Interviewer: What is the target, and which part of it does the binder face?

Designer: It is NosL, the nitrous oxide reductase accessory protein from Undibacterium, possibly shown as a single domain. The site combines helices and loops. Leu50, Met53, Met133 and Leu170 offer greasy surface, Tyr58 and His84 offer rings, and Asp51, Asp57, Glu81, Glu90, Asp169 and Asp177 make much of it acidic. The binder is a 69-residue minibinder that meets it with two helices. Structures and binding effects here are all computed; no laboratory measurement stands behind them.

Interviewer: Here are the two starting sequences.
Target: MKFKKKEVFGSYILAAFALTGVLSLSACDEDKAARQAAAKEITEKEICSLDGMTLADYPGPKAQIKYEGEKEVSFFCDTIEFFHAVLAPEQVRKIESMYVQDMGKANWDNPREYWMDPSNGYYVVDSKRQGSMGPTIASFSQEADAKKYMSEWGGKLLRFKEINKGMVDLSGGALHDEKM
Starting binder: QKEREKKLEKLEEKERELITLKLLRRYMRYYKEQIEKLKAGGGNSKKAKKKYEESKERYKEVKEELEAV

Modelled complex:
């Protein structure tokens, strides 16, 4: 009796291992989702690409871009800077991946984690809440969270494709004459 | 063809530096206003002063780099 139970138990363990192998093939499709979640997390050392400020010292929604051929991730202290970079006509670098934070989940004053695909986001412009340097674009994965935010802070709800260059206009610098 | 690509990359880099200066001016203005508001309200402005000084230092560095020839 004991030997037969041990043999059956051993066979069950081997079968469970083989079944786990099959589930690993299904997990390859989930690896695409995990790859999308492979955003780089903020540390105390990160420096924002456009403004040169220490990322961890500033409130509000953050963003990141991995450019093709570049070793390091480019961080942005504010989503306004991120949208400016993505929408800029002088943008020639190919983008491998990009993320913004979901501010329905992240802490506004010390934002960490909750990186999401910007193309799927809900955005609030013209709200009263302040980002890294004043006015910002709040970003959310859920429409309900964006509407809850608007009930407290006001603003206008937009989708990714509705954000245009004029909303993130930094053109004053681009109008300066170039001197020799 | 490669000559054209190098020229476009240099123009993009220069545009980024000009945008950086404009952003740093926005940081300086915003945190200067926060310092003034906190002082008027009797609040502690130490963190806002630090952020103002950081943005001012970065502005000087980027401006010097842009003007170097």
């Amino acid at each position: 009796m004991k030997f037969k139970k041990k043999e059956v138990f051993g066979s069950y363990i081997l079968a469970a291992f083989a079944l786990t192998g099959v589930l690993s093939l299904s997990a390859c499709d989930e690896d695409k989702a995990a790859r999308q979640a492979a955003a780089k997390e903020i540390t105390e050392k990160e420096i924002c690409s456009l403004d040169g400020m220490t990322l961890a010292d500033y409130p509000g929604p953050k963003a990141q871009i991995k450019y093709e051929g570049e070793k390091e991730v480019s961080f942005f202290c504010d989503t306004i800077e991120f949208f400016h970079a993505v929408l800029a006509p002088e943008q020639v670098r190919k983008i491998e991946s990009m993320y913004v934070q979901d501010m329905g989940k992240a802490n506004w004053d010390n934002p960490r984690e909750y990186w999401m695909d910007p193309s799927n986001g809900y955005y609030v412009v013209d709200s009263k809440r302040q980002g890294s340097m004043g006015p910002t674009i709040a970003s959310f994965s859920q429409e309900a969270d964006a509407k809850k935010y608007m009930s407290e802070w006001g603003g206008k709800l937009l989708r990714f494709k509705e954000i245009n260059k004029g909303m993130v206009d930094l053109s004053g610098g681009a109008l300066h004459d170039e001197k020799m | 063809q490669k000559e054209r690509e190098k020229k476009l990359e240099k123009l993009e880099e220069k545009e980024r530096e000009l945008i950086t200066l404009k952003l740093l001016r926005r940081y300086m203005r915003y945190y200067k206003e926060q310092i003034e508001k906190l002082k008027a309200g009797g609040g502690n402005s130490k963190k806002a002063k630090k952020k103002y000084e950081e943005s001012k230092e970065r502005y000087k560095e980027v401006k010097e780099e842009l003007e170097a020839v």

Interviewer: The starting design is the current lead. Step one joins Tyr27→Asn/Glu54→Gln, on helix 1 and helix 2. Is it a gain-of-affinity substitution?

Designer: No, it is predicted to reduce affinity by a large margin, so the lead stays. Tyr27 hydrogen-bonds to the target's Asp51 and Ser132 and packs against Asp51, Met53, Tyr58, Ser132 and Met133. Asn27 keeps only Met133. Glu54 packs on the target's Met53 and hydrogen-bonds to Thr54 and Tyr58, despite sitting near the like-charged Asp57; Gln54 makes only marginal contact there. A likely reason is the lost aromatic surface at 27, though the pair can't be separated.

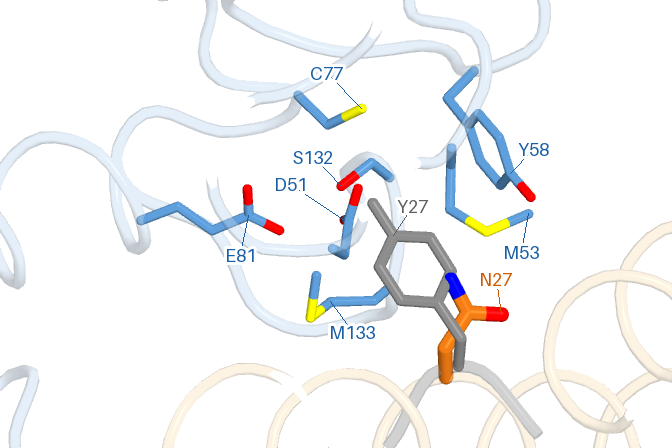
Close-up of Tyr27→Asn near the target's Asp51, Met53, Tyr58, Ser132 and Met133, with the old side chain gray, the new one orange and target residues blue. Only one of the repeated predictions is pictured each time, with dashes for its possible hydrogen bonds; a bond that most other predictions lack is treated as absent in the text.

Interviewer: Next, Tyr30→His on helix 1 with Ser55→Arg on helix 2. How would you classify the effect on binding: increased, decreased or unchanged?

Designer: Decreased, and strongly, according to the prediction; the lead is unchanged. The substituted positions themselves look healthy. His30 still packs on the target's Gln130, Met133 and Gly134 and adds a hydrogen bond to Gln130, while Arg55 stays against Met53, as Ser55 did. The losses are next door: the binder's Leu24 and Glu54 come off Met53, and its Tyr31 comes off Ser132. Perhaps the much larger Arg55 crowds its neighbours around that methionine.

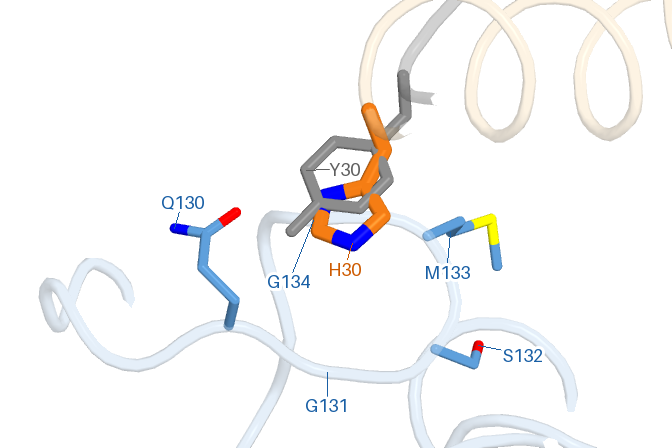
Close-up of Tyr30→His near the target's Gln130, Ser132, Met133 and Gly134.

Interviewer: Now two helix 1 positions, Arg16→Met/Leu23→Glu. Is complex formation favoured or disfavoured?

Designer: Disfavoured, in the prediction, and the lead stays. Leu23 packs on the target's Leu50, Asp51, Glu81, Met133 and Leu170; Arg16 merely sits near the like-charged Arg93. The modelled pose changes, and neither Met16 nor Glu23 has a lasting contact. Glu23 swaps a greasy side chain for a negative one in a pocket that includes two acids, which probably hurts, but Arg16→Met is not tested apart from it.

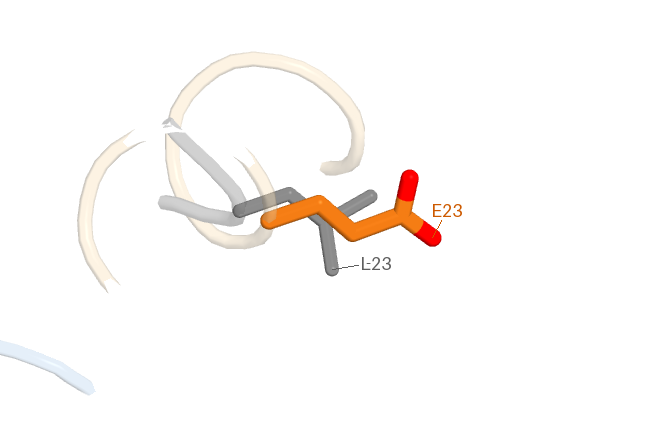
Close-up of Leu23→Glu, with the old binder laid onto the new pose; no target residue is close enough to be drawn.

Interviewer: Leu24→Ile/Arg26→Asp, both on helix 1. Does affinity improve?

Designer: No, a large loss of affinity is predicted, and the lead holds. Leu24 packs on the target's Met53 and Arg26 on Met133. In the new model the binder sits differently: Ile24 only grazes Leu50, and Asp26 ends up near Asp169, acid beside acid. That repulsion is a plausible contributor, with the share due to Ile24 unknown.

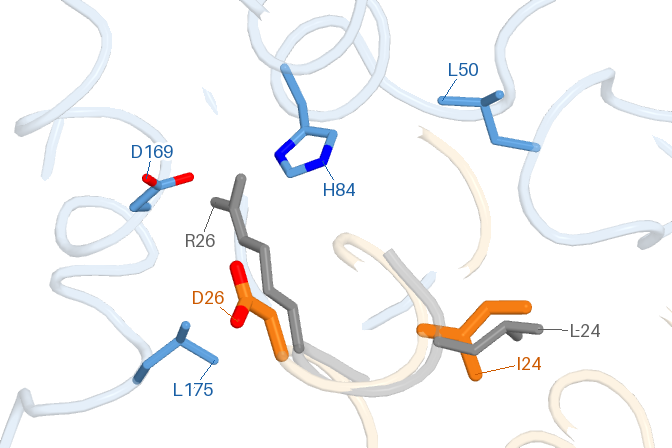
Close-up of Leu24→Ile/Arg26→Asp, with the old binder laid onto the new pose, near the target's Leu50, His84 and Asp169.

Interviewer: Tyr30→Lys on helix 1 with Lys51→Leu on helix 2: increased, decreased or unchanged?

Designer: Unchanged, as predicted, so the starting design remains the lead. Lys30 gives up the target's Gln130 and Gly134, keeps Met133, and gains a hydrogen bond to the backbone of Gly131. Leu51 loses Lys51's hydrogen bond to the backbone of Asp57 but still packs on Tyr58. The binder's Arg58 gains Met53 while its Tyr31 loses Ser132. Gains and losses may roughly cancel.

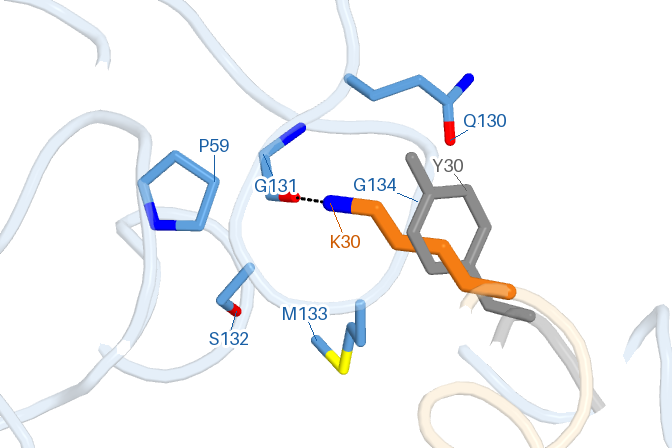
Close-up of Tyr30→Lys near the target's Gln130, Gly131, Met133 and Gly134.

Interviewer: Tyr30→Lys again, this time with Glu12→Ile, also on helix 1. Is formation favoured or disfavoured?

Designer: Favoured, by the prediction, so both substitutions are carried into a new current lead. Lys30 makes the same exchange as before: Gln130 and Gly134 for the backbone of the target's Gly131, with Met133 kept. Position 12 has no steady contact before or after. Elsewhere, the binder's Glu15 moves away from the like-charged Glu90, Leu23 leaves Met133 and Tyr31 leaves Ser132. These contacts don't really explain the gain, and Glu12→Ile has not been tried alone.

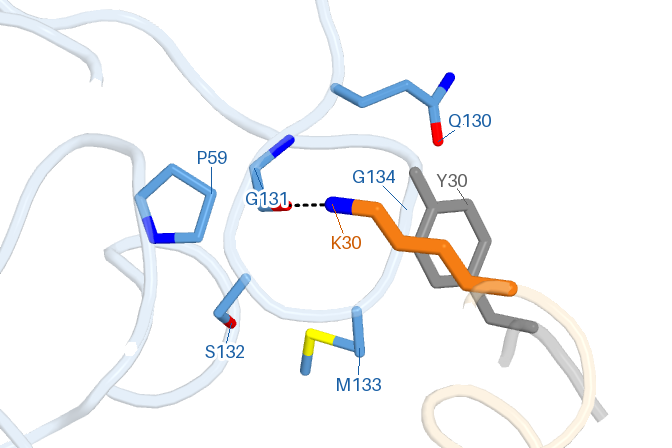
Close-up of Tyr30→Lys, in the pairing with Glu12→Ile, near the target's Gln130, Gly131, Met133 and Gly134.

Interviewer: On that lead, two helix 2 positions: Lys51→Leu/Ser55→Asp. A gain of affinity?

Designer: No, affinity is predicted to fall sharply, and the lead stays. In the lead, Lys51 hydrogen-bonds to the backbone of the target's Asp57 and packs on Tyr58, while Ser55 packs on Met53. The variant's modelled placement is too uncertain for new contacts to be read. Since Lys51→Leu was part of a neutral pair earlier, suspicion falls on Asp55, which puts a charge where a small neutral residue met a methionine.

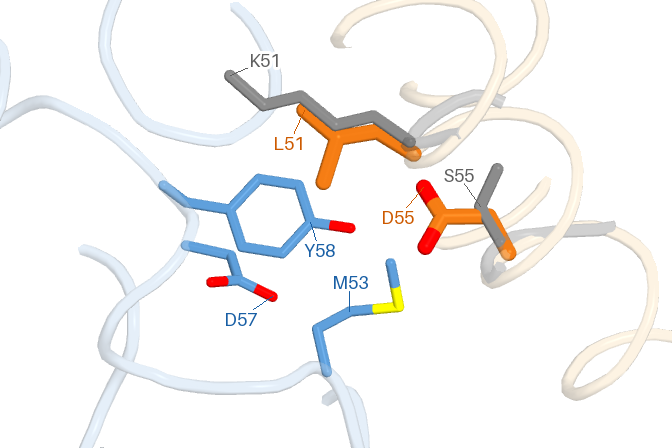
Close-up of Lys51→Leu/Ser55→Asp, with the variant laid onto the earlier design's pose, near the target's Met53, Asp57 and Tyr58.

Interviewer: Lys22→Gln/Tyr27→Glu, on helix 1. Classify the effect.

Designer: Decreased, with a large predicted drop; no change of lead. Lys22 hydrogen-bonds to the backbone of the target's Ser171, and Tyr27 has its broad set of contacts around Asp51, Met53, Tyr58, Ser132 and Met133. Again the model gives no dependable placement, so what replaces them is unknown. Glu27 would bring a negative charge towards Asp51 and lose the ring, a reasonable suspect, though Lys22→Gln could contribute.

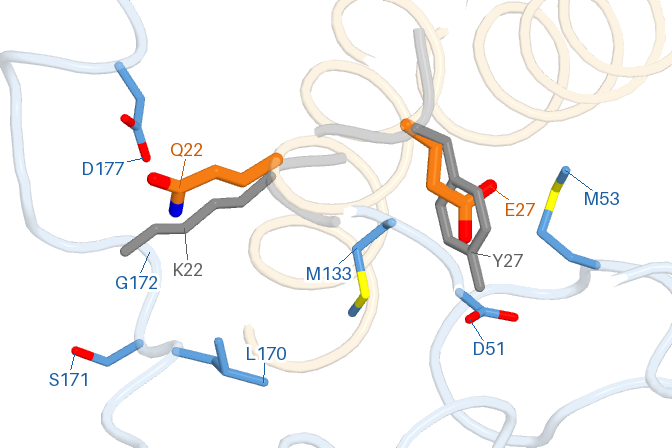
Close-up of Lys22→Gln/Tyr27→Glu, with the variant laid onto the earlier design's pose, near the target's Asp51, Met53, Met133 and Ser171.

Interviewer: Arg16→Pro/Tyr27→Ile, helix 1 again. Favoured or disfavoured?

Designer: Strongly disfavoured, on prediction, and the lead is kept. Arg16 packs on the target's Leu50; Pro16 has no steady contact. Ile27 still packs on Asp51 and Met133 but loses both hydrogen bonds and the contacts with Met53, Tyr58 and Ser132. The binder's Leu23 gains Met133, yet Tyr31, Lys51 and Glu54 each lose a contact. Ile27 is greasy but cannot replace tyrosine's polar group, which may matter here; proline inside a helix is a second possible cause.

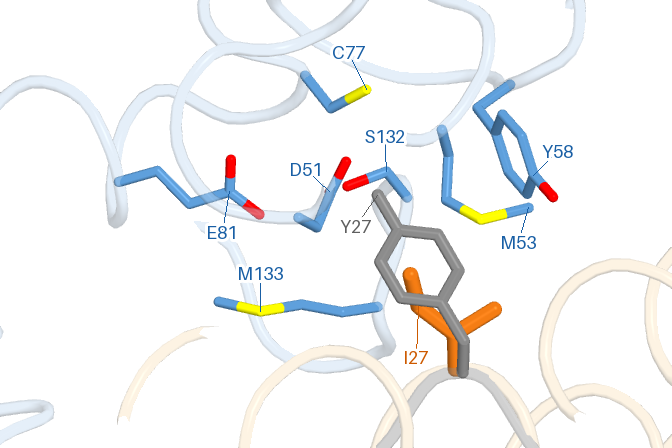
Close-up of Tyr27→Ile near the target's Asp51, Met53, Tyr58, Ser132 and Met133.

Interviewer: What if the ring gets bigger? Arg25→Ser/Tyr27→Trp, on helix 1: does affinity improve?

Designer: No, a large reduction is predicted, and the lead stands. Trp27 keeps the packing around Tyr27, adds the target's Cys77 and retains the hydrogen bond to Asp51, but loses the one to Ser132. Ser25 newly packs on Met180, where Arg25 had no steady contact. The binder's Leu23 and Leu24 gain contacts, while Lys51 loses its hydrogen bond to the backbone of Asp57. So much contact survives that the picture does not explain the size of the fall.

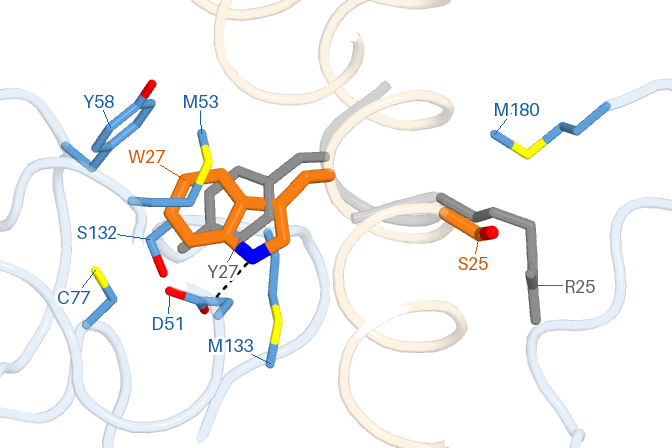
Close-up of Arg25→Ser/Tyr27→Trp near the target's Asp51, Met53, Tyr58, Cys77, Ser132 and Met180.

Interviewer: Ile19→Phe/Thr20→Val, neighbours on helix 1. Increased, decreased or unchanged?

Designer: Increased, the prediction says, and both substitutions join the current lead. Ile19 packs only on the target's Leu170; Phe19 reaches Leu50, His84, Asp169 and Leu170. Val20 gives up Thr20's hydrogen bond to the backbone of Leu50 and its packing on Asp51, and packs on Leu50 instead. The binder's Lys22 now hydrogen-bonds to the backbone of Asp169 and packs on Leu170, while Leu23 trades Asp51 for Met133. Phe19's larger greasy surface is a likely contributor, but the two were not tested separately.

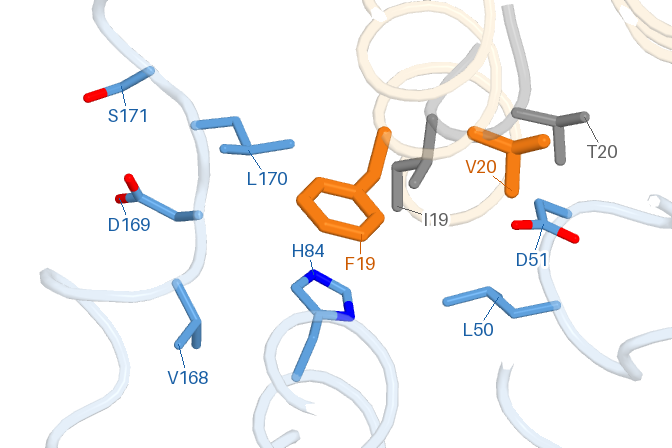
Close-up of Ile19→Phe/Thr20→Val near the target's Leu50, Asp51, His84, Asp169 and Leu170.

Interviewer: On this lead, Phe19→Tyr on helix 1 with Glu54→Asp on helix 2. Favoured, disfavoured or neither?

Designer: Neither; predicted formation is unaffected, and the lead stays. Tyr19 keeps every contact of Phe19 and adds a hydrogen bond to the backbone of the target's Val168. Asp54, one carbon shorter, loses the packing on Met53 and the hydrogen bonds to Thr54 and Tyr58, leaving only its closeness to the like-charged Asp57. A gain at 19 may be offsetting a loss at 54, but the pair cannot show that.

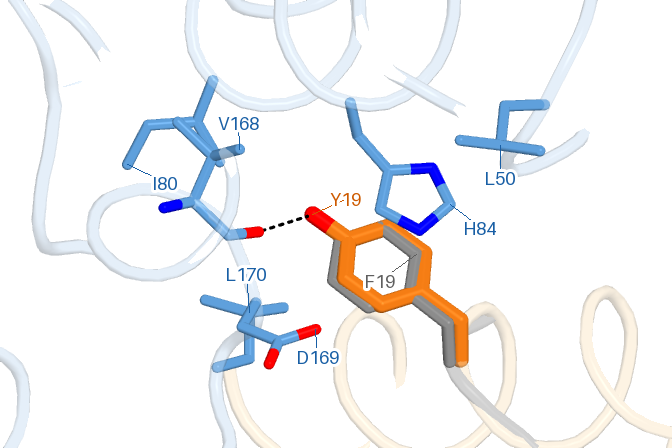
Close-up of Phe19→Tyr near the target's Leu50, His84, Val168, Asp169 and Leu170.

Interviewer: Leu18→Glu on helix 1 with Lys51→Leu on helix 2. Is this a gain-of-affinity substitution?

Designer: No, affinity is predicted to be unchanged, and the lead remains. Position 18 has no steady target contact with either residue. Leu51 loses the hydrogen bond to the backbone of the target's Asp57 but packs on both Asp57 and Tyr58, and the binder's Tyr27 gains a hydrogen bond to Glu81. Leucine's packing probably makes up for the lost polar contact, in keeping with the earlier neutral pair.

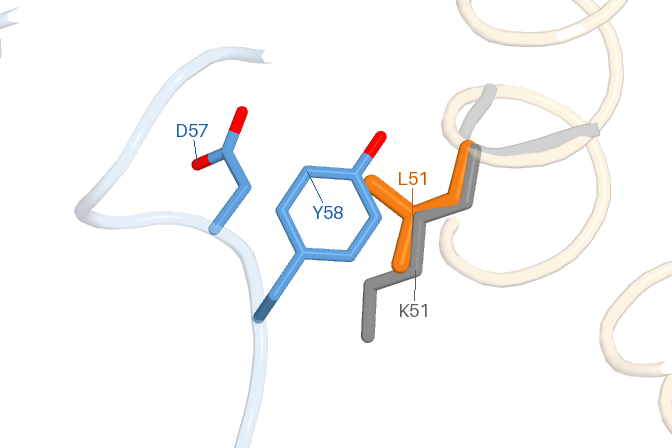
Close-up of Lys51→Leu, with the old binder laid onto the new pose, near the target's Asp57 and Tyr58.

Interviewer: Arg26→Asn on helix 1 with Leu66→Tyr on helix 2. Classify it.

Designer: Unchanged, by prediction; nothing is carried forward. Arg26 packs on the target's Met133, Pro135 and Leu170, and Asn26 keeps only Met133. Position 66 makes no steady contact either way, and the binder's Leu23 comes off Leu50. The shorter, neutral Asn26 seems tolerable, perhaps because it brings no negative charge to this acidic site, as Asp26 did.

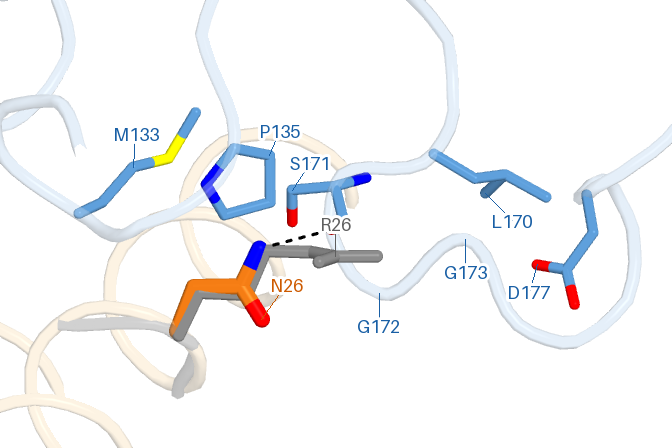
Close-up of Arg26→Asn near the target's Met133, Pro135 and Leu170.

Interviewer: Phe19→Val on helix 1 with Glu54→Tyr on helix 2. Favoured or disfavoured?

Designer: Disfavoured, with a large predicted effect, so the lead holds. Val19 keeps the target's Leu50, His84 and Leu170 but loses Asp169. Tyr54 still packs on Met53 but loses the hydrogen bonds to Thr54 and Tyr58. The binder's Arg16 and Leu23 each gain a contact; Lys22, Leu24 and Arg26 each lose one. Smaller surface at 19 and lost polar contacts at 54 could both matter, and their shares are unknown.

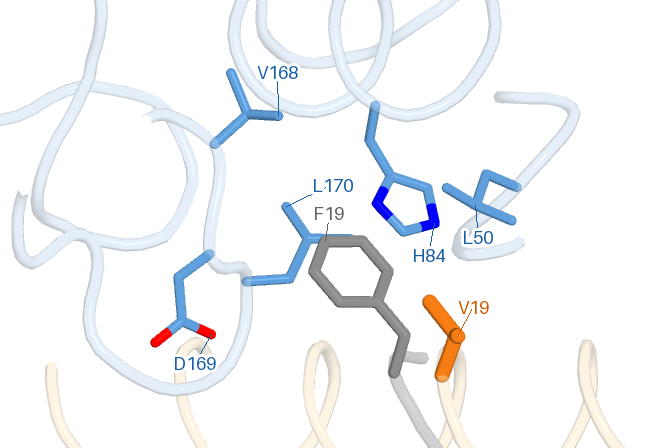
Close-up of Phe19→Val near the target's Leu50, His84, Asp169 and Leu170.

Interviewer: Lys51→Phe/Arg58→Val, both on helix 2. Does affinity improve?

Designer: No, it is predicted to drop heavily, and the lead is kept. Phe51 packs on the target's Asp57 and Tyr58 but lacks the hydrogen bond to Asp57's backbone. Arg58 hydrogen-bonds to the backbone of Asp51 and packs on Gly52 and Met53; Val58 only brushes Asp51 and Met53. The binder's Phe19 and Leu23 also leave Leu50. Losing Arg58's long, charged side chain is the likelier cause, since leucine at 51 did no harm in two pairs, but phenylalanine there was never isolated.

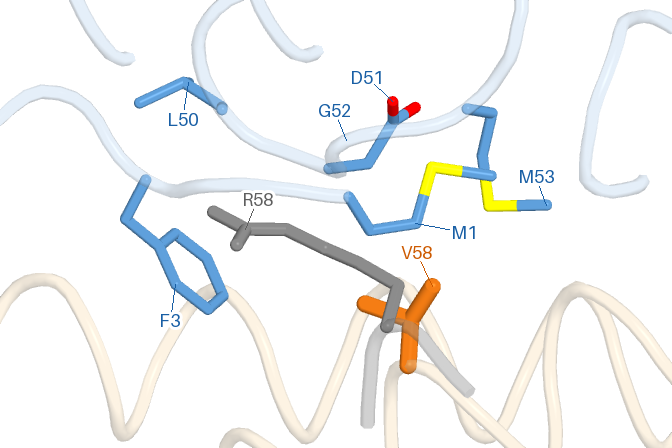
Close-up of Arg58→Val near the target's Asp51, Gly52 and Met53.

Interviewer: Tyr27→Gly on helix 1 with Glu54→Gln on helix 2: increased, decreased or unchanged?

Designer: Decreased, in the prediction, and the lead stays. Gly27 has no side chain to fill the space and only skims the target's Met53 and Tyr58. Gln54 has no steady contact. The pose shifts: the binder's Glu15 finds a hydrogen bond to His84 and a salt bridge with Lys165, and Phe19 reaches Glu81, but Lys30 leaves Met133 and Arg58 leaves Gly52. The new contacts apparently don't repay the old.

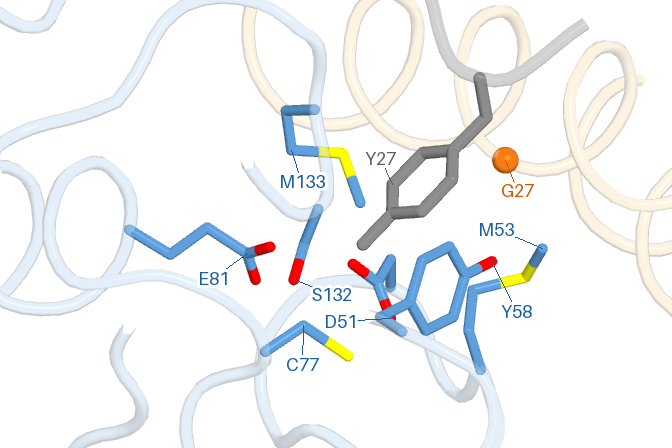
Close-up of Tyr27→Gly near the target's Asp51, Met53, Tyr58, Ser132 and Met133.

Interviewer: Which design is best overall?

Designer: The one carrying Glu12→Ile, Ile19→Phe, Thr20→Val and Tyr30→Lys. Its predicted affinity is better than the starting design's, and its modelled interface is confident.
Final binder: QKEREKKLEKLIEKERELFVLKLLRRYMRKYKEQIEKLKAGGGNSKKAKKKYEESKERYKEVKEELEAV

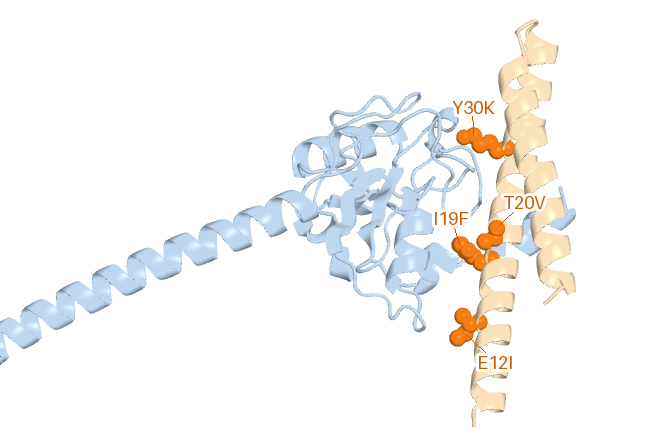
The whole final complex, target pale blue and binder pale orange, with the side chains that differ from the start as orange spheres.

Interviewer: So what does this target want from a binder?

Designer: The predictions favor tyrosine at 27, for its ring and its hydrogen bonds to the target's Asp51 and Ser132. Asn, Glu, Ile, Trp and Gly all came out worse there, though always with a partner substitution. Position 19 favors a large aromatic: Phe came with a gain, Tyr was neutral in its pair, and Val came with a loss. Leucines at 23 and 24 suit the greasy patches around Leu50, Met53, Met133 and Leu170.

On helix 2, the predictions favor keeping Arg58, a small neutral Ser55, and an acid at 54, where Asp was tolerated in its pair but Gln and Tyr appeared only in losing ones. Position 51 accepts Lys or Leu. At 30, Lys appeared in one neutral and one improved pair, and at 26, Arg or Asn seems acceptable. Ile12 and Val20 arrived only alongside other substitutions, so their own value is open.

What to avoid is new negative charge at the contact positions: every pair that placed an acid at 23, 26, 27 or 55 was predicted to weaken binding, whereas Glu18, out of contact, was harmless in its pair. Contact counts alone are a poor guide too, as Trp27 shows.